Reading a nanobody interface with a DUF309 protein

The target is a DUF309 domain-containing protein from Aquificota, and the sequence shown may be a single domain of it.

Target: MRFVDVRNLIGKAFCDYLLTGDINFRNLYLSVEVPKEFENYKRERVTFYETFISGYKNFIPAKGCKEVVLLARVLNNKGYYFEAHEVVEKFWLRCDCPEKKLLQAVIQTAIANMHLENRNLKSYSRMKELALENLKPYRGVICTVEVENLKEELRKERGFLKF

Its site spans helices and loops, with charged, polar and aromatic side chains. The binder is a 120-residue nanobody (VHH) whose variable loops are called CDR1, CDR2 and CDR3.

Starting design: QVQLQESGGGLVQPGGSLRLSCAASGSTSNIRVMGWYRQAPGKQREQVATISSGGNINYADSVKGRFTISRDNAKNTVYLQMNSLKPEDTAVYYCNALIKLASNDVEESWGQGTQVTVSS

Predicted starting complex, target first:
């Protein structure tokens, strides 16, 4: 079991819980066994998940784009970029909605931050370009995103991105 | 404002092991990523392994399964356990930190490097 397998397993279960409130997803990431070298990672991540759920219980289950983006913003600002992209992506896949390209840009913003952490500057820049393209049809505030502020953020040369 | 001090380099035979340490001091609370890079003579510096403040780990393909990155948050120290060492692993190993500034811009800090030599 590789590191990315552990990250995906517990992170996806956490995001499924945020979207559904289904305790089975919470029980999944609490109970899963991981290799000894990743036990500290799981412990720290799960401690954060439980604290996050307690602090944002009034927004769980996140049923609309405003709630999903709000939770993702908090995750992203705390450096949990995988979970920030994942919770929006899970909602985005099911959204037959006018905001679909905006949500894609939010996802790409979180992915750009993951690339910056991995020092993949080419992919970081690529994701920002794609996000800017997806934002073109939008103005004002949509799903709690201030669109022009996000465009301005994405045009910065480097740094961790906010939405 | 972040200083990095490497230790643990040395001479080792092929198949041997070394453990590198990197202690961070100064304004360490804003460190988002720590990691190890290496540079062999005449080659470009390359990423070896990184660990983020959230615990996300990344390895170069050439070291996967042989090297393990870990951290001790109480000591602000990152470790690189290098097993099954090969002559191709011979390089100066540098610790690096990616620091988040108040503006959300990033700054890098580098250690002075520690020599690892794998030779029979």
């Amino acid at each position: 079991m590789r590191f990315v397998d552990v990250r995906n397993l517990i992170g996806k279960a956490f995001c499924d819980y945020l979207l559904t409130g289904d305790i089975n997803f919470r029980n999944l990431y609490l109970s899963v066994e991981v290799p000894k070298e990743f036990e500290n990672y799981k412990r720290e991540r799960v401690t954060f998940y439980e604290t996050f759920i307690s602090g944002y219980k009034n927004f769980i289950p996140a049923k609309g784009c405003k709630e999903v983006v709000l939770l993702a913003r908090v995750l992203n600002n705390k450096g949990y970029y995988f979970e920030a992209h994942e919770v929006v992506e899970k909602f985005w896949l099911r959204c037959d909605c006018p905001e679909k390209k905006l949500l894609q840009a939010v996802i790409q913003t979180a992915i750009a931050n993951m690339h910056l952490e991995n020092r993949n500057l080419k992919s970081y820049s690529r994701m920002k370009e794609l996000a800017l393209e997806n934002l073109k049809p939008y103005r004002g505030v949509i799903c709690t995103v201030e669109v022009e502020n996000l465009k301005e953020e994405l045009r910065k040369e480097r740094g961790f991105l906010k939405f | 404002q972040v200083q990095l001090q490497e230790s643990g380099g040395g001479l080792v035979q092929p198949g041997g092991s070394l453990r590198l340490s990197c202690a961070a001091s100064g304004s360490t609370s804003n460190i988002r990523v720590m990691g190890w890079y290496r540079q062999a003579p005449g080659k470009q510096r390359e990423q070896v392994a990184t660990i983020s403040s959230g615990g996300n780990i990344n390895y170069a393909d050439s070291v996967k399964g042989r090297f393990t990155i870990s951290r001790d948050n109480a000591k602000n120290t990152v470790y690189l356990q290098m097993n099954s060492l090969k002559p191709e692993d011979t390089a100066v190993y540098y610790c690096n930190a990616l620091i988040k500034l108040a503006s959300n811009d990033v700054e890098e800090s580098w250690g002075q490097g520690t020599q690892v030599t794998v030779s029979s």

Residues are numbered sequentially along each chain, not by an antibody scheme. All structures and binding effects here are computed, and none is measured. Each mutant carries one binder substitution and is compared with the working design, the best so far.

1. What happens when N104D puts a negative charge in CDR3? Prediction: the mutant ranks lower and is set aside. Aspartate keeps the asparagine's backbone hydrogen bond to target F160 and its contact with target K162, to which it adds a salt bridge. These contacts do not explain the decline.

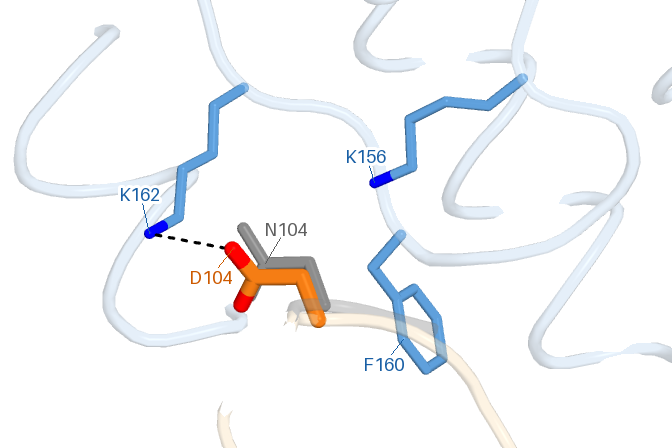
N104D near target K156, F160 and K162, with the old side chain gray, the new one orange and target residues blue. Each close-up shows one of several predicted models, with close polar atoms joined by dashes; the discussion ignores those that don't recur across predictions.

2. How does E108D, which shortens an acidic CDR3 side chain, fare? Prediction: it is expected to enhance affinity greatly, and it enters the working design. Glutamate forms a salt bridge with target R119, whereas aspartate pairs with both R119 and R158. The shorter side chain probably holds its charge where both arginines can share it.

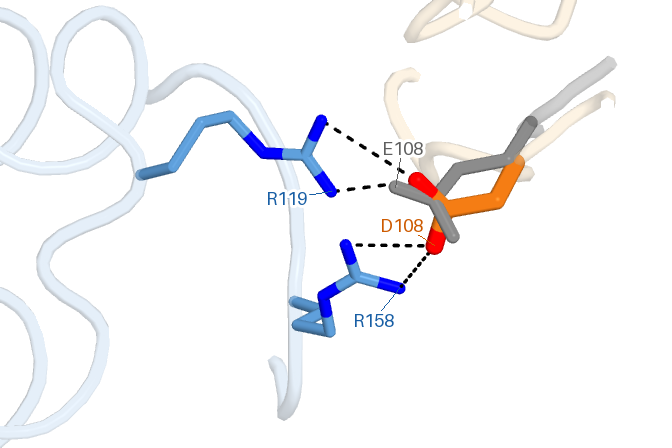
E108D with target R119 and R158.

3. What does N56D do in CDR2? Prediction: it is a poorer predicted binder and is dropped. Aspartate still touches target F3 and gains a hydrogen bond to Y41 and a salt bridge with R45. However, the asparagine's hydrogen bond to target E117 gives way to an encounter between like charges, which may outweigh those gains. Binder S52 also loses its packing against E117.

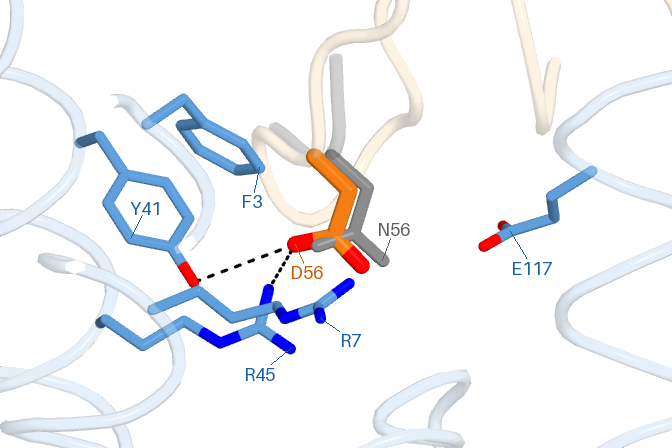
N56D among target F3, R7, Y41, R45 and E117.

4. And the same exchange further along CDR2, N58D? Prediction: the mutant underperforms in silico and is not kept. Either side chain rests against target N118, so the new charge finds no partner. The cost may lie elsewhere, as binder R32 loses its hydrogen bond to target Y81 and binder V106 its backbone bond to target R158.

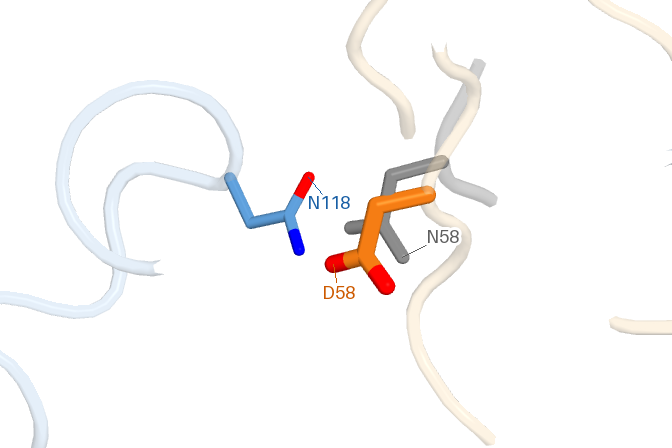
N58D beside target N118.

5. Does removing a CDR3 charge with D105Q matter? Prediction: it is predicted to be harmless but no help, so D105 stays. Both residues only graze target R158 and G159. Hydrogen bonds from binder R32 to target Y81 and binder S103 to target K156 disappear at no apparent cost.

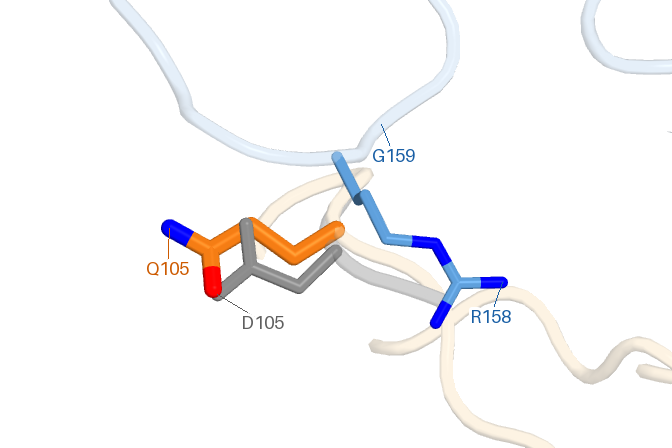
D105Q near target R158 and G159.

6. What follows when G55I gives a CDR2 glycine a branched side chain? Prediction: the mutant ranks lower, and glycine remains. Glycine merely brushes target F3 and Y41, while isoleucine settles against F3. Meanwhile binder Q47 loses its hold on target N118 and R119, and binder R32 its bond to target Y81, suggesting that the new contact shifts the pose.

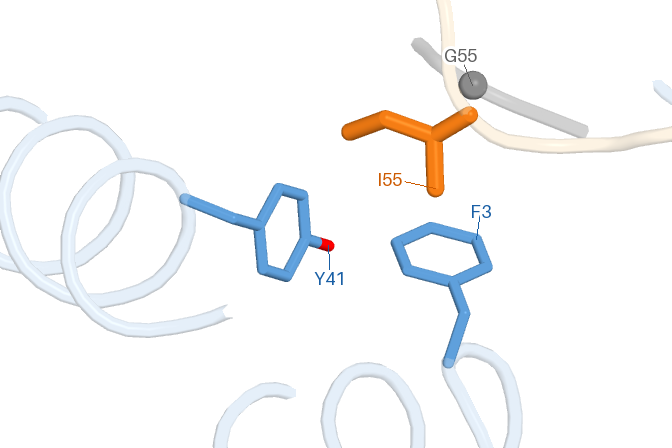
G55I near target F3 and Y41, with the old binder superposed on the new pose.

7. What is the effect of R32T in CDR1? Prediction: the two designs rank about level, and arginine is retained. Threonine preserves the contact with target F160 but lacks arginine's hydrogen bond to target Y81, and binder L98 slips away from target L116. The long, charged side chain seems dispensable here.

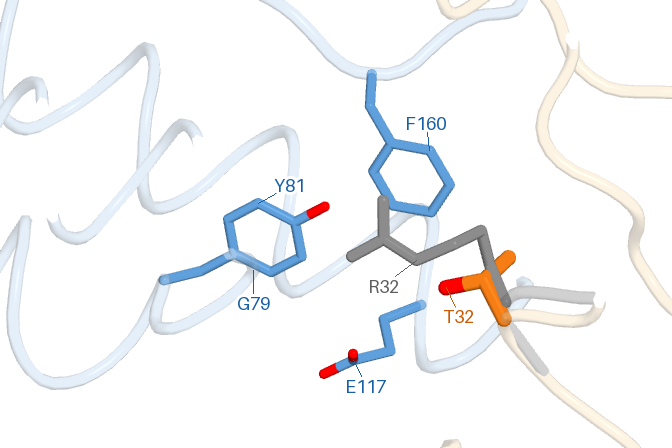
R32T with target G79, Y81, E117 and F160.

8. How does the design respond to G54R in CDR2? Prediction: the mutant outperforms in silico and becomes the working design, now E108D/G54R. The backbone hydrogen bond to target R45 survives, while arginine reaches out to bond with the backbone of target K78 and lie against G79 and Y80. This added reach plausibly explains the gain. Binder N56 and V106 also gain packing against target E117 and L116 respectively, although binder R32 lets go of target Y81.

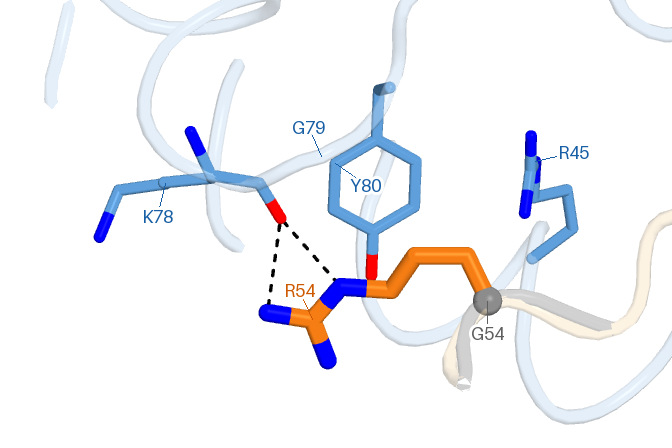
G54R with target R45, K78, G79 and Y80.

9. What does N104D do in this new background? Prediction: the ranking is essentially unchanged, and the substitution is left out. This time aspartate trades the backbone hydrogen bond to target F160 for a salt bridge with target K162. In neither background does that charge pair bring a predicted advantage.

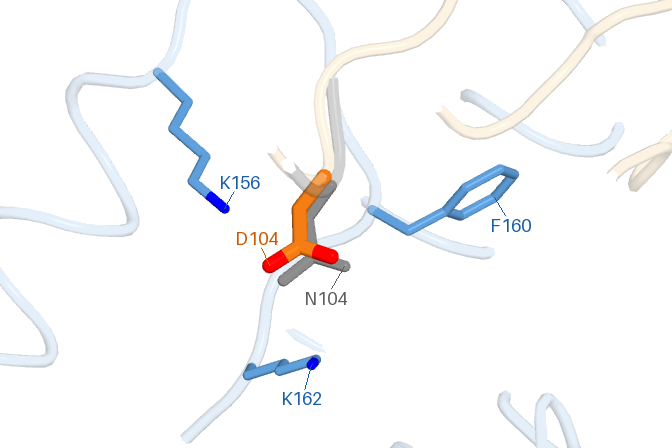
N104D near target K156, F160 and K162.

10. And D105Q in the same background? Prediction: it is expected to leave affinity much as it is, so the working design stands. Aspartate and glutamine alike make only glancing contact with target K156, R158 and G159, consistent with a tolerant position at the rim of the interface.

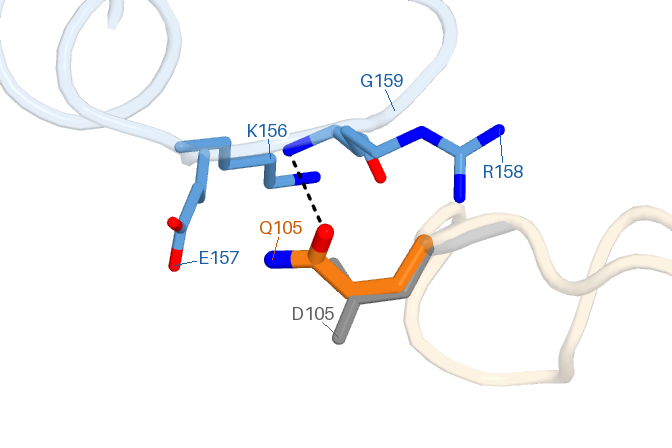
D105Q near target K156, E157, R158 and G159.

11. What comes of placing an aromatic ring in CDR3 with L98F? Prediction: it is predicted to be very harmful and is discarded. Phenylalanine meets the same target residues as leucine: L116, R119 and F160. Yet binder N104 loses its backbone bond to F160, binder R71 its salt bridge with target E44, and binder N56 its packing against target E117. The ring may be too bulky, levering other contacts apart.

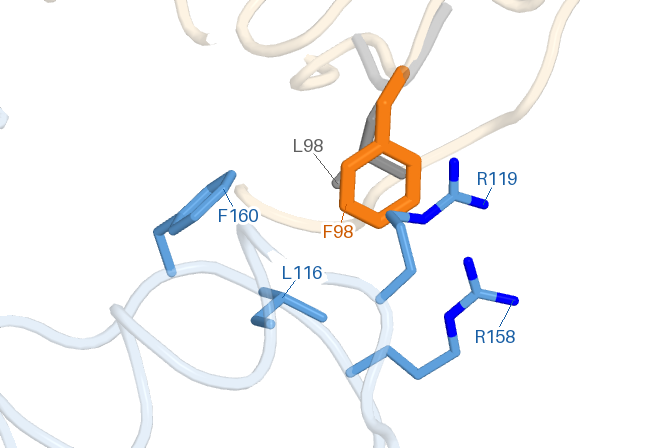
L98F among target L116, R119, R158 and F160.

12. How does another CDR3 phenylalanine, N104F, compare? Prediction: the mutant is a poorer predicted binder, so asparagine stays. The ring leans on target K162, but the backbone bond to target F160 goes, as does binder V106's contact with target L116. Since N104D can lose that bond harmlessly, the ring's bulk or lack of charge may contribute.

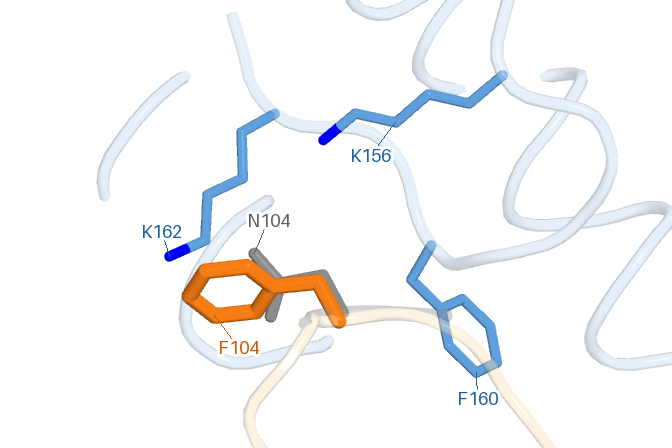
N104F near target K156, F160 and K162.

13. What if CDR2 carries N56Y? Prediction: it is expected to reduce affinity and is not adopted. Tyrosine leaves target F3 and E117 to lie against R7, R45, Y80 and F82, hydrogen bonding to R45, E83 and the backbone of Y81 and F82. Binder S52 also loses target E117, and binder Q47 its bond to target N118. As with N56D, new contacts apparently fail to repay a weaker grip on E117.

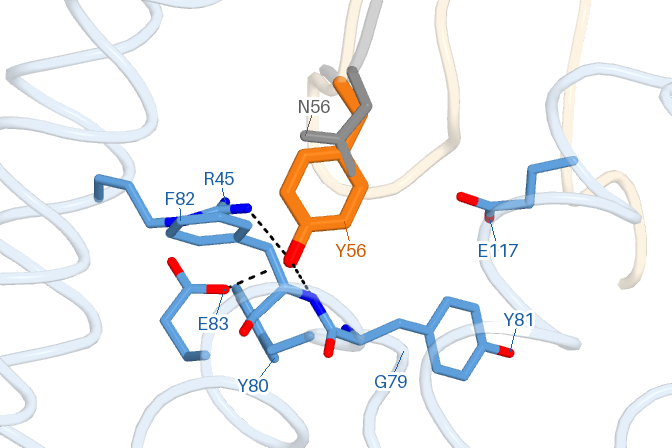
N56Y with target R45, Y80, Y81, F82, E83 and E117.

14. What does a polar side chain do in CDR1, as in V33Q? Prediction: the mutant ranks far lower, and valine is kept. Valine nestles against target E117, whereas glutamine hydrogen bonds to its backbone. Binder S52 and N56 lose contacts with E117, and binder N58 with target N118, so the longer side chain probably crowds this patch.

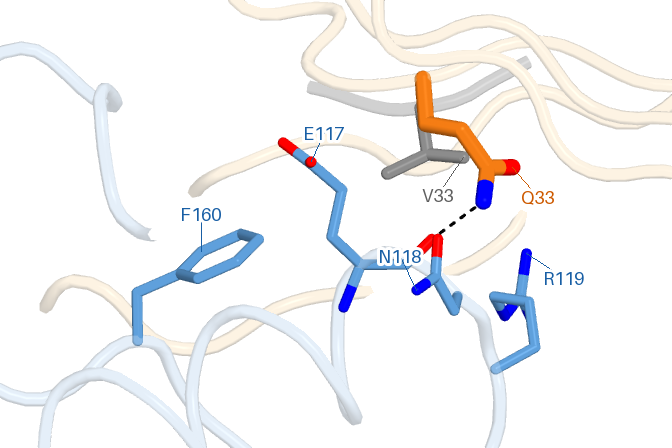
V33Q with target E117, N118, R119 and F160.

15. What happens when D108G removes a CDR3 side chain? Prediction: the mutant underperforms badly in silico, and D108 remains. Glycine cannot make aspartate's salt bridges with target R119 and R158. No reliable pose emerges, so new contacts cannot be read, but the result supports an anchoring role for the acid.

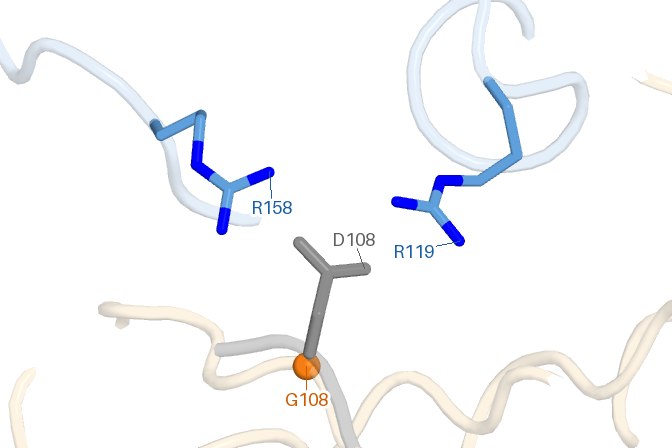
D108G near target R119 and R158, with the mutant superposed on the earlier design's pose.

16. How does a positive charge in CDR1, V33K, fare? Prediction: it is a far poorer predicted binder and is rejected. Lysine might seem a natural partner for target E117, which valine touches, but the mutant cannot be placed on the target with confidence. Together with V33Q, this suggests a need for a compact, nonpolar side chain.

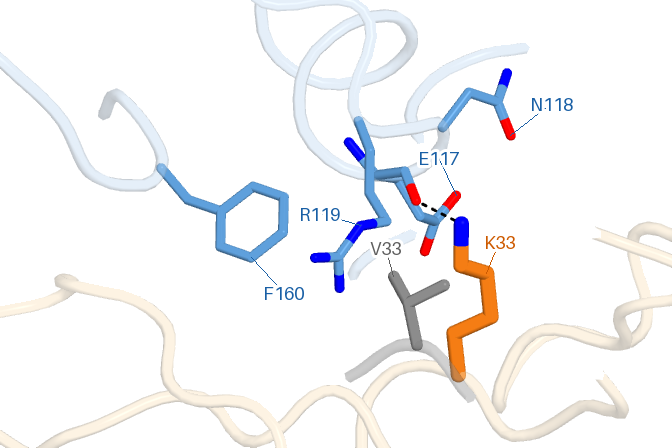
V33K near target E117, N118, R119 and F160.

17. What is the result of enlarging a hydrophobic CDR2 residue with I57W? Prediction: the mutant ranks lower and is not carried forward. Tryptophan keeps isoleucine's contact with target F3 and extends to F38, but binder N56 no longer packs against target E117. The large ring may displace its neighbour, though the contacts leave the cause uncertain.

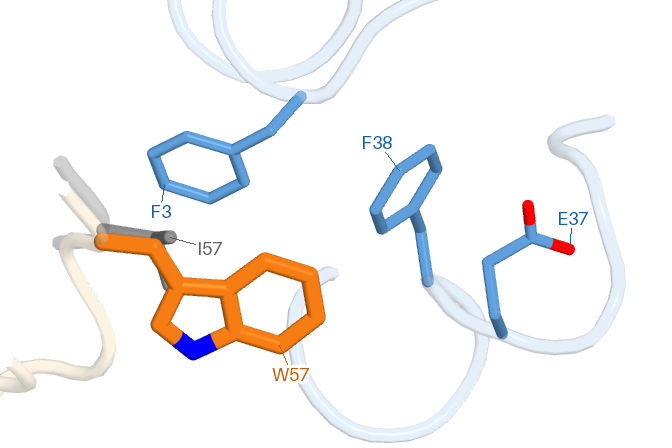
I57W with target F3, E37 and F38.

18. What does G55F do in CDR2? Prediction: it is predicted to be helpful and joins the working design. Where glycine only skims target F3 and Y41, phenylalanine lies against N40, Y41 and E44. Binder R54 gains a salt bridge with target E44 and a hydrogen bond to Y80, and binder I57 reaches target F38. These gains seem to outweigh the lost bonds from binder R71 to E44 and binder S52 to E117. The flat ring may suit this helix better than isoleucine, though G55I is tested without R54.

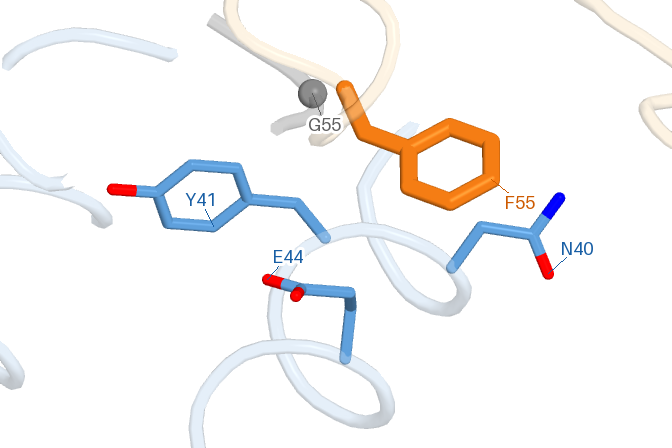
G55F with target N40, Y41 and E44.

The best design overall is E108D/G54R/G55F, which ranks far above the start and has a confidently predicted interface.

Final design: QVQLQESGGGLVQPGGSLRLSCAASGSTSNIRVMGWYRQAPGKQREQVATISSRFNINYADSVKGRFTISRDNAKNTVYLQMNSLKPEDTAVYYCNALIKLASNDVEDSWGQGTQVTVSS

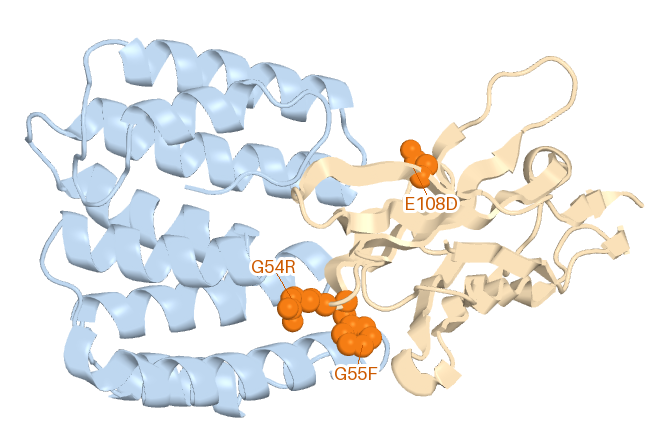
The final complex, with the target pale blue, the binder pale orange and the side chains that differ from the start as orange spheres.

So what does this target want from a binder? The predictions favor a short acid at binder position 108, pairing with target R119 and R158. In CDR2 they favor arginine at 54, reaching target E44, K78 and Y80, and phenylalanine at 55, against the helix bearing N40, Y41 and E44.

They also favor keeping modest side chains at the other close contacts: binder V33 and N56 against target E117, I57 against F3, and L98 against L116, R119 and F160. Asparagine remains the preferred residue at binder 58 and is unbeaten at 104, while positions 32 and 105 tolerate the substitutions tried.

The changes to avoid, by these predictions, are removing the acid at 108, placing long polar side chains at 33, adding acids at 56 or 58, branching with isoleucine at 55, and putting aromatic rings at 56, 57, 98 or 104. A new contact often fails to pay when existing ones are lost, especially around target E117 and N118.